Designing a nanobody against a universal stress protein

The target, a universal stress protein family member from Actinomycetes: MPTPALPDLLTDALVVAVDDSKPAREALRFARQLAAGLGRPLAVVSVWNYVNSPQPAGSKDTAPSEAAWQAEAEGRLAALLAEEAPEPDDEEPAEQPVGQEPVELQPVVLHGNTTPVLLEVSRRAAHLVIGSRGRGGFAGMLLGSTSDSMVRHAACPVTVVRTPATVGSTG

The starting nanobody, numbered sequentially along its chain: QVQLVESGGGLVQAEGSLRLSCLVSGDIKNLIAMGWYRQAPGKQREFVARIISHGPIEYADSVRGRFTISKDNSKKTLYLQMGSLQPEDTAVYYCRLYATRTYWGQGTQVTVSS

A model of the two together, with the target as the first chain:
């Protein structure tokens, strides 16, 4: 079984892995702050597969092509990033020079099973940021299966971002 | 180097139409979204319309049904077709590309007279 080829941009990269869950959005926000503080680009990785990912709209009576699955996953990641974009009054104004920006984002959409793919990413990345849980997490769970596996087996430093306590909680 | 140049603004009477263009030069990597924002005198810059890469087209409620965003990849141009213009649409209109980096154009003035 061939190992998927990873883009060269992941080598020595600061990486955040995301899905459409609330913990992933918190991880993305943290990773942006980290990248800004370090003056480094941020690679934003999402992983899709035929079993767990939303199926793209296809032709009647035919299965969607792999390219259609990839495009759907790319659209989902783009939508997430657009929703999480900084407010316009916090962004570069029209007169701000090109090349002066807080964080360079590099979206990356990979195909495969999430945990094996992210382990492979960790062999290339300088640092991996992940949420404590994914879409399958539940209240009371400390770590989802993917984040638990990354803590145990990733080949690079890992930051697990926990969902902040609600207003009125005591520390 | 990426540059965005807006054109097509001007003076138009109420109920008129204008089409704005945004010419993109340079290589765009990792396009997330491309769209239009506007800033009226004394107001904050506000969202108008955008095309999400491989995703939906989105409009601000104030322009839905009157404005149409589109793009022509072969000409590297983003368009905003504005119809049924009202004096409240008077603003500087900015093209924005959200990609590896965020890019803004310099803006084009649209003035709608009563």
């Amino acid at each position: 079984m061939p190992t998927p080829a990873l883009p060269d941009l992941l080598t020595d990269a600061l990486v955040v892995a995301v899905d459409d869950s609330k913990p992933a959005r918190e991880a993305l926000r943290f990773a942006r702050q980290l990248a800004a503080g370090l003056g480094r680009p941020l690679a934003v990785v999402s992983v899709w597969n035929y079993v767990n990912s939303p199926q793209p709209a296809g032709s009647k009576d035919t299965a969607p092509s792999e390219a259609a699955w990839q495009a759907e996953a790319e659209g989902r990641l783009a939508a997430l990033l657009a929703e999480e974009a900084p407010e316009p009054d916090d962004e570069e104004p029209a007169e701000q020079p090109v090349g002066q920006e807080p964080v360079e984002l590099q979206p990356v959409v990979l195909h495969g099973n999430t945990t094996p793919v992210l382990l492979e990413v960790s062999r290339r990345a300088a640092h991996l940021v992940i949420g404590s849980r994914g879409r399958g997490g539940f209240a009371g769970m400390l770590l989802g299966s993917t984040s638990d596996s990354m803590v145990r087996h990733a080949a690079c430093p890992v930051t697990v971002v926990r969902t902040p306590a609600t207003v009125g909680s005591t520390g | 180097q990426v540059q965005l140049v807006e054109s097509g603004g001007g003076l138009v009477q109420a109920e008129g139409s204008l089409r704005l263009s945004c010419l993109v030069s340079g290589d765009i990597k990792n396009l997330i979204a491309m769209g239009w924002y506007r800033q009226a005198p004394g107001k904050q810059r506000e969202f108008v319309a955008r095309i999400i890469s491989h995703g939906p087209i989105e409009y601000a409620d104030s322009v839905r049904g009157r404005f149409t965003i589109s793009k022509d990849n072969s000409k590297k141009t983003l368009y905003l077709q504005m119809g049924s213009l009202q004096p409240e649409d008077t603003a500087v209109y900015y093209c924005r590309l959200y990609a590896t980096r965020t890019y803004w154009g310099q803006g084009t003035q649209v003035t709608v007279s009563s």

All structures and binding outcomes here are computed predictions, not measurements.

1. Q: The binder's Ile52, in CDR2, rests on the target's helical Ala78 and Ala79. Is Ile52Thr predicted to improve on the parent, the best design so far? A: No, it is a step backward, so the parent stays. The mutant finds no reliable pose. Threonine is smaller and more polar, and probably covers the two alanine methyl groups less well.

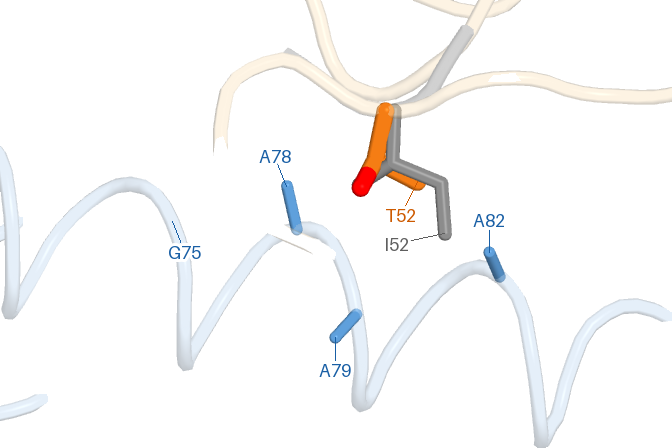
Ile52Thr, with the old side chain in gray, the new one in orange, and the target's Gly75, Ala78, Ala79 and Ala82 in blue. These views use one predicted model apiece and draw its polar contacts as dashes; only those that persist from model to model count as bonds in the text.

2. Q: The binder's Arg101, in CDR3, lies against the target's Glu101 and Glu104, forming a salt bridge with the latter. What happens to binding with Arg101His? A: Predicted binding increases, and this mutant becomes the parent. Histidine keeps only the packing against Glu104. The salt bridge is evidently dispensable, though the contacts do not explain the gain.

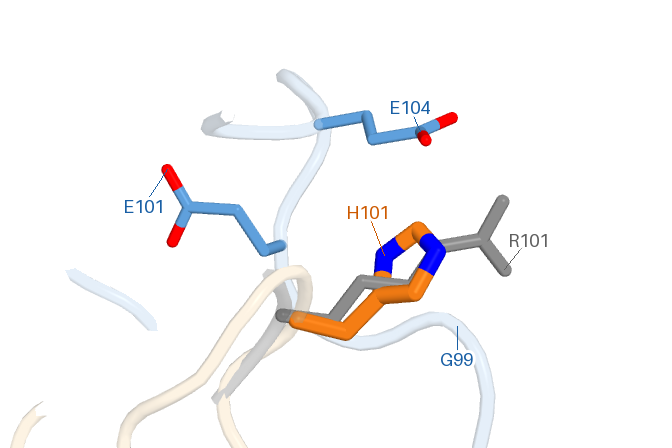
Arg101His beside the target's Gly99, Glu101 and Glu104.

3. Q: What is the verdict on Ile52Pro, which replaces the binder's contact with the target's Ala78 and Ala79? A: Unfavorable, with much weaker predicted binding. No dependable pose emerges. Proline has less reach and restricts the backbone, which may distort CDR2.

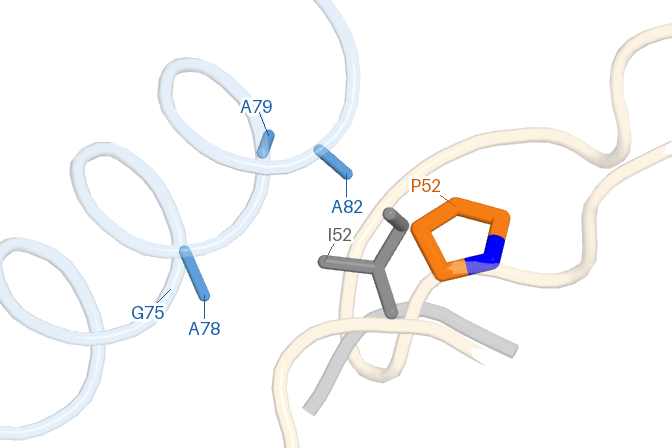
Ile52Pro near the target's Gly75, Ala78, Ala79 and Ala82.

4. Q: The binder's Ala33, in CDR1, just grazes the target's Ala82. Verdict on Ala33Leu? A: Strongly detrimental in the prediction. The mutant cannot be placed with confidence. A light contact need not mean spare room, and leucine probably crowds either the target helix or the binder's own residues.

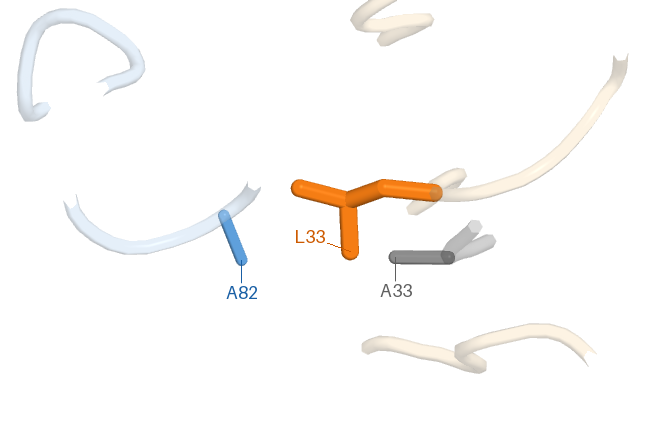
Ala33Leu next to the target's Ala82.

5. Q: The binder's Ser53, in CDR2, brushes the target's Glu74, Gly75 and Ala78. Would Ser53Asp compromise the hold? A: Yes, the hold is predicted to weaken. The pose becomes uncertain, perhaps because the new negative charge is unwelcome near Glu74.

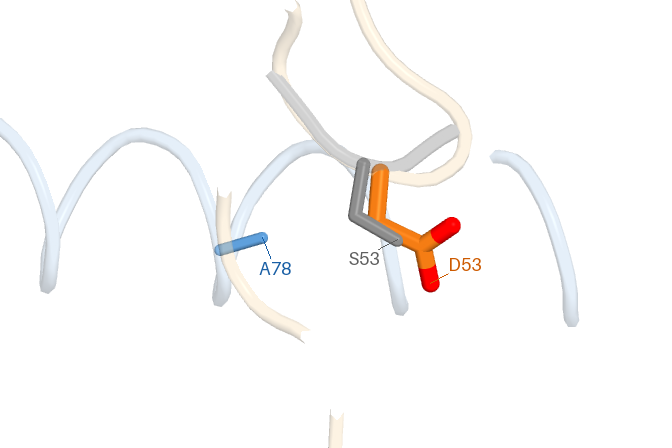
Ser53Asp next to the target's Ala78.

6. Q: The binder's Thr100, in CDR3, packs against the target's Glu104 and shares a backbone-to-backbone hydrogen bond with its Leu105. Does Thr100Ser strengthen binding? A: Yes, predicted binding is far stronger, and this is the new parent. Serine keeps the backbone bond and adds one from its hydroxyl to Leu105's backbone. The binder's Lys29 gains a salt bridge with Glu104, and its Ile32 regains packing on the target's Pro107. Losing the methyl group plausibly lets the hydroxyl settle against the target strand.

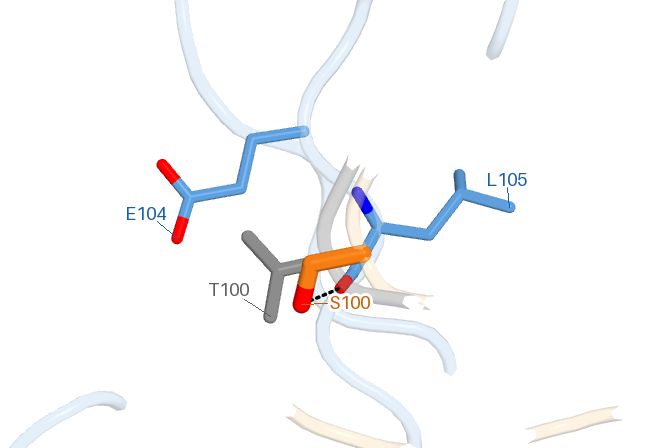
Thr100Ser beside the target's Glu104 and Leu105.

7. Q: Is Ile52Leu, which swaps an isomer into the binder's contact with the target's Ala78 and Ala79, predicted to be an improvement? A: No, it is a long step backward. Leucine retains only Ala79. The binder's His54 shifts from the target's Glu74 to Gly75, and its Ile32 trades the target's Pro107 for Ala82. Greasiness alone seems insufficient: where the side chain branches appears to matter.

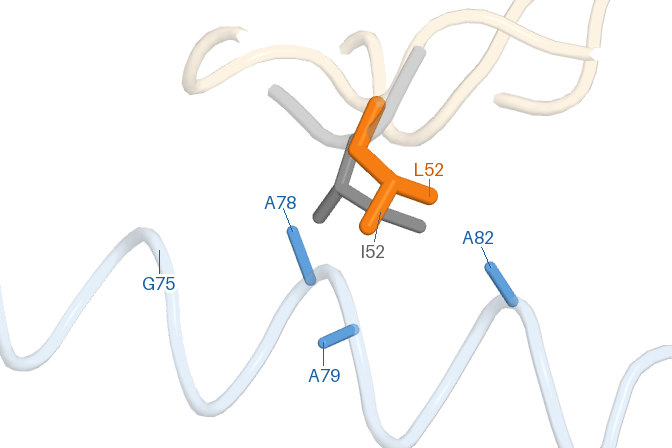
Ile52Leu near the target's Gly75, Ala78, Ala79 and Ala82.

8. Q: The binder's Asn30, in CDR1, leans on the target's Pro107. What happens to binding if we introduce Asn30Leu? A: Predicted binding decreases sharply. With no trustworthy pose, the cause is unclear, although asparagine's shape or polarity may help organize the loop.

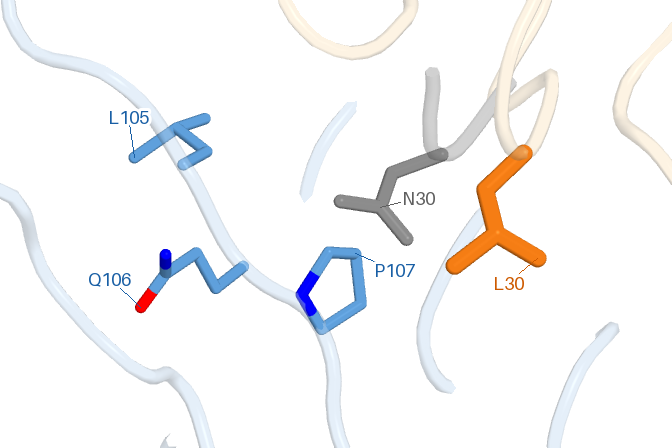
Asn30Leu, laid onto the parent's pose, near the target's Leu105, Gln106 and Pro107.

9. Q: The binder's Ala99, in CDR3, makes only glancing contact with the target's Leu105. What is the verdict on Ala99Gly? A: Neutral. Predicted binding is about unchanged, and the parent stays. Glycine makes the same faint contact, suggesting that the methyl group contributes little.

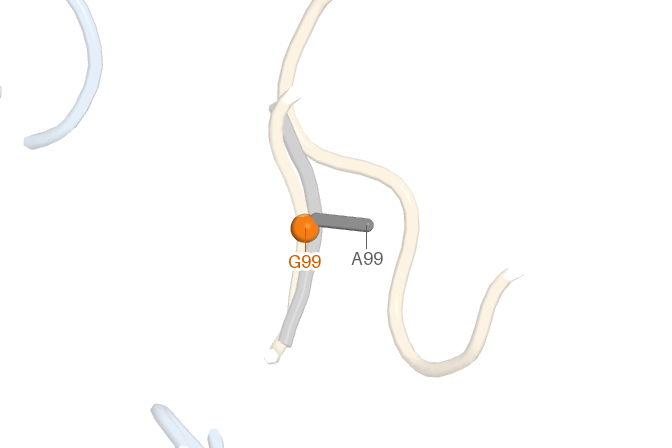
Ala99Gly, with no target residue close enough to be drawn.

10. Q: Verdict on Ile52Trp, where the binder's isoleucine covers the target's Ala78 and Ala79? A: Strongly detrimental, by prediction. No convincing pose remains. The large indole ring probably cannot fit where the binder lies close against the helix.

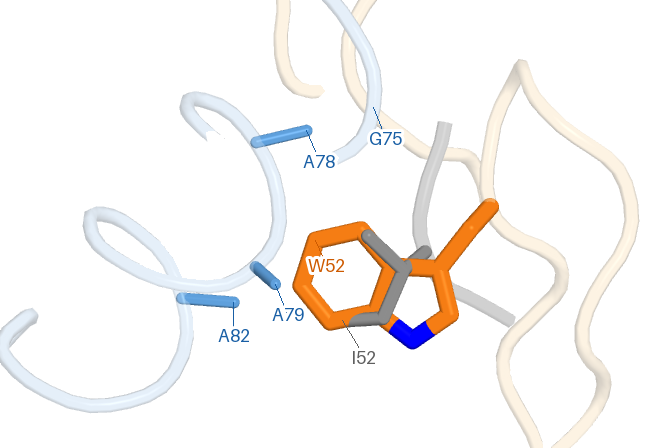
Ile52Trp near the target's Gly75, Ala78, Ala79 and Ala82.

11. Q: The binder's Thr102, in CDR3, has no consistent contact with the target. Would Thr102Met compromise the hold? A: Unlikely; the predicted hold stays about the same, and threonine is kept. Methionine skims the target's Ala85, Pro86 and Glu101. Meanwhile, the binder loses Lys29's salt bridge and Tyr98's hydrogen bond to the backbone of the target's Leu81. Small gains and losses may cancel.

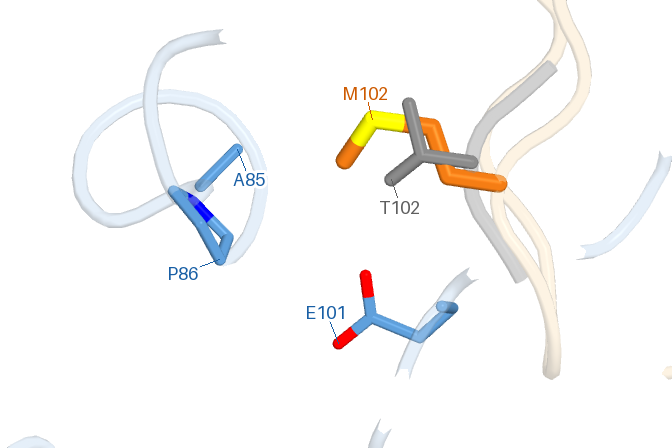
Thr102Met near the target's Ala85, Pro86 and Glu101.

12. Q: The binder's Ser100 hydrogen-bonds to the backbone of the target's Leu105 through both its backbone and its hydroxyl. Does Ser100His strengthen binding? A: No, predicted binding gets weaker. Histidine packs against the target's Glu104 but makes neither bond, so its ring probably holds the loop off the strand.

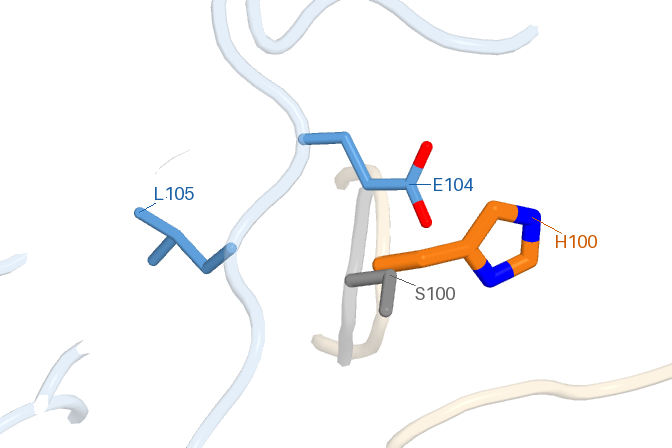
Ser100His beside the target's Glu104 and Leu105.

13. Q: Is Ser100Asp, at the binder's same double bond-forming contact with the target's Leu105, predicted to improve on the parent? A: No, it is a step backward. The backbone bond survives and the binder's Asn30 gains one to Leu105's backbone, but the hydroxyl's bond and Lys29's salt bridge disappear. Aspartate also sits close to the target's Glu104, where like charges probably repel.

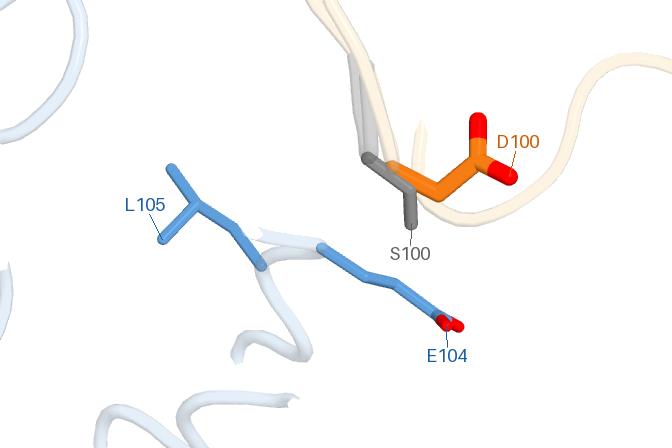
Ser100Asp beside the target's Glu104 and Leu105.

14. Q: What happens to binding if Ser100Gln puts a neutral amide where the binder's hydroxyl meets the target's Leu105? A: Predicted binding decreases. Glutamine keeps the backbone bond and packs on the target's Glu104, but does not replace the hydroxyl's bond. The binder's Tyr98 also loses its bond to the target's Leu81. Glutamine is probably too long to do serine's job.

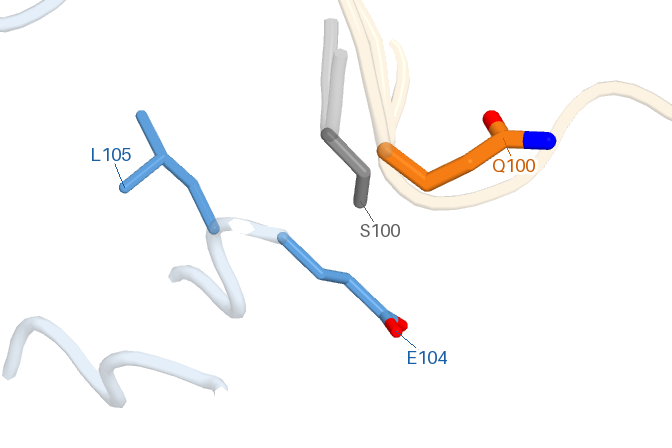
Ser100Gln beside the target's Glu104 and Leu105.

15. Q: The binder's Tyr98, in CDR3, packs on the target's Leu81, Ala82, Ala85 and Leu105, and hydrogen-bonds to the target's Arg32 and Leu81 backbone. What is the verdict on Tyr98His? A: Unfavorable, with weaker predicted binding. Histidine only grazes those four residues and makes neither bond. Nearby contacts rearrange, and the binder loses Lys29's salt bridge and Arg50's packing on Ala82. The smaller, more polar ring probably underfills this hydrophobic patch.

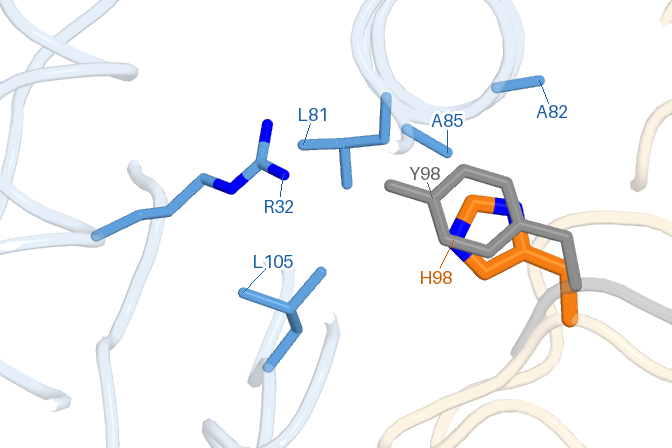
Tyr98His among the target's Arg32, Leu81, Ala82, Ala85 and Leu105.

16. Q: Verdict on Ser100Arg, a positive charge in place of the binder serine that bonds to the target's Leu105? A: Strongly detrimental in the prediction. No reliable pose is found. Although the target's Glu104 offers an opposite charge, arginine's bulk probably outweighs any attraction.

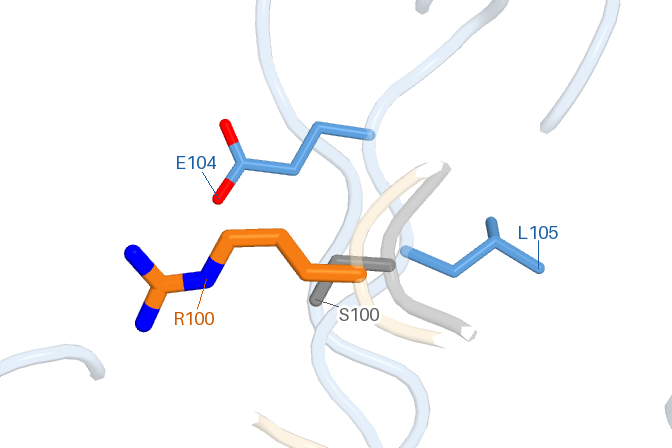
Ser100Arg beside the target's Glu104 and Leu105.

17. Q: The binder's Ile32, in CDR1, sits against the target's Ala78, Leu81 and Pro107. Would Ile32Trp compromise the hold? A: Unlikely; the hold is predicted to tighten, and this mutant becomes the parent. Tryptophan keeps all three contacts and reaches the target's Leu105 too. The binder's His54 moves from the target's Glu74 to Ala71, and its Tyr98 gives up both hydrogen bonds. Fuller coverage of the hydrophobic surface between helix and strand seems to outweigh those losses.

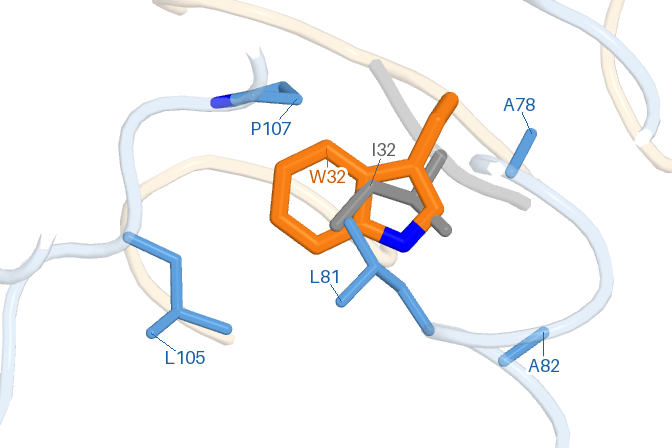
Ile32Trp among the target's Ala78, Leu81, Ala82, Leu105 and Pro107.

18. Q: The binder's Trp32 now spans the target's Ala78, Leu81, Leu105 and Pro107. Does Trp32Asp strengthen binding? A: No, predicted binding gets far weaker. Aspartate makes no lasting target contact. The binder's Pro56 picks up the target's Ala79, but its Asn30 leaves Pro107 and its Ser100 loses the hydroxyl's bond. A short, charged side chain is presumably a poor match for this greasy surface.

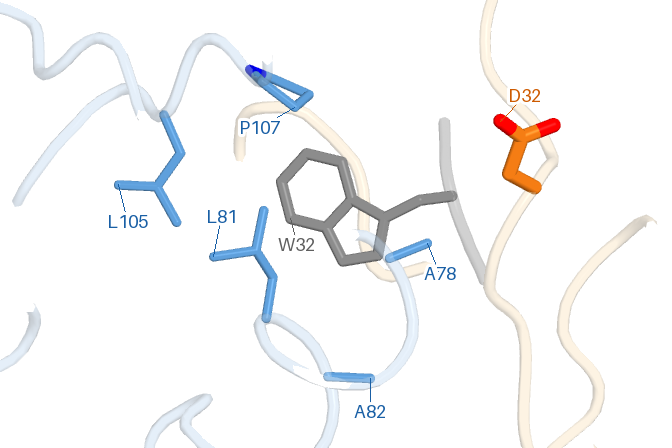
Trp32Asp among the target's Ala78, Leu81, Ala82, Leu105 and Pro107.

The best design carries Ile32Trp + Thr100Ser + Arg101His. It has a confidently modelled interface and is predicted to bind far better than the starting nanobody.

Its sequence: QVQLVESGGGLVQAEGSLRLSCLVSGDIKNLWAMGWYRQAPGKQREFVARIISHGPIEYADSVRGRFTISKDNSKKTLYLQMGSLQPEDTAVYYCRLYASHTYWGQGTQVTVSS

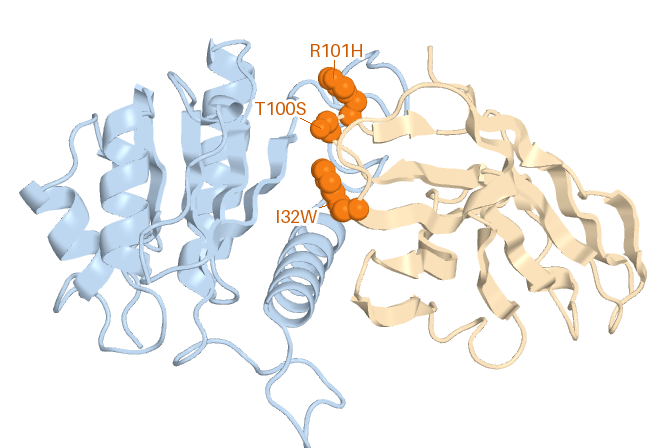
The final complex, with the target in pale blue, the binder in pale orange, and the side chains that differ from the start as orange spheres.

What does this target want from a binder? The predictions favor covering the hydrophobic surface between its helix (Ala78 to Ala82) and its strand (Leu105 to Pro107). On the binder, that means a large aromatic at 32, tyrosine over histidine at 98, and isoleucine's particular shape at 52. At the strand's edge, they favor a small hydroxyl at binder position 100, where serine bonds twice to the target's Leu105, and histidine over arginine at 101. The final model also places the binder's Tyr37, Gln44, Arg45, Arg96 and Trp104 against the target's loop from Pro86 to Asp89, though no mutant tests those contacts.

The predictions argue against leucine at binder positions 30 and 33, aspartate at 32, 53 and 100, and side chains larger than serine at 100. Positions 99 and 102 tolerate the one mutation tried at each. Overall, close fit appears to count for more than pairing charges with this acidic surface.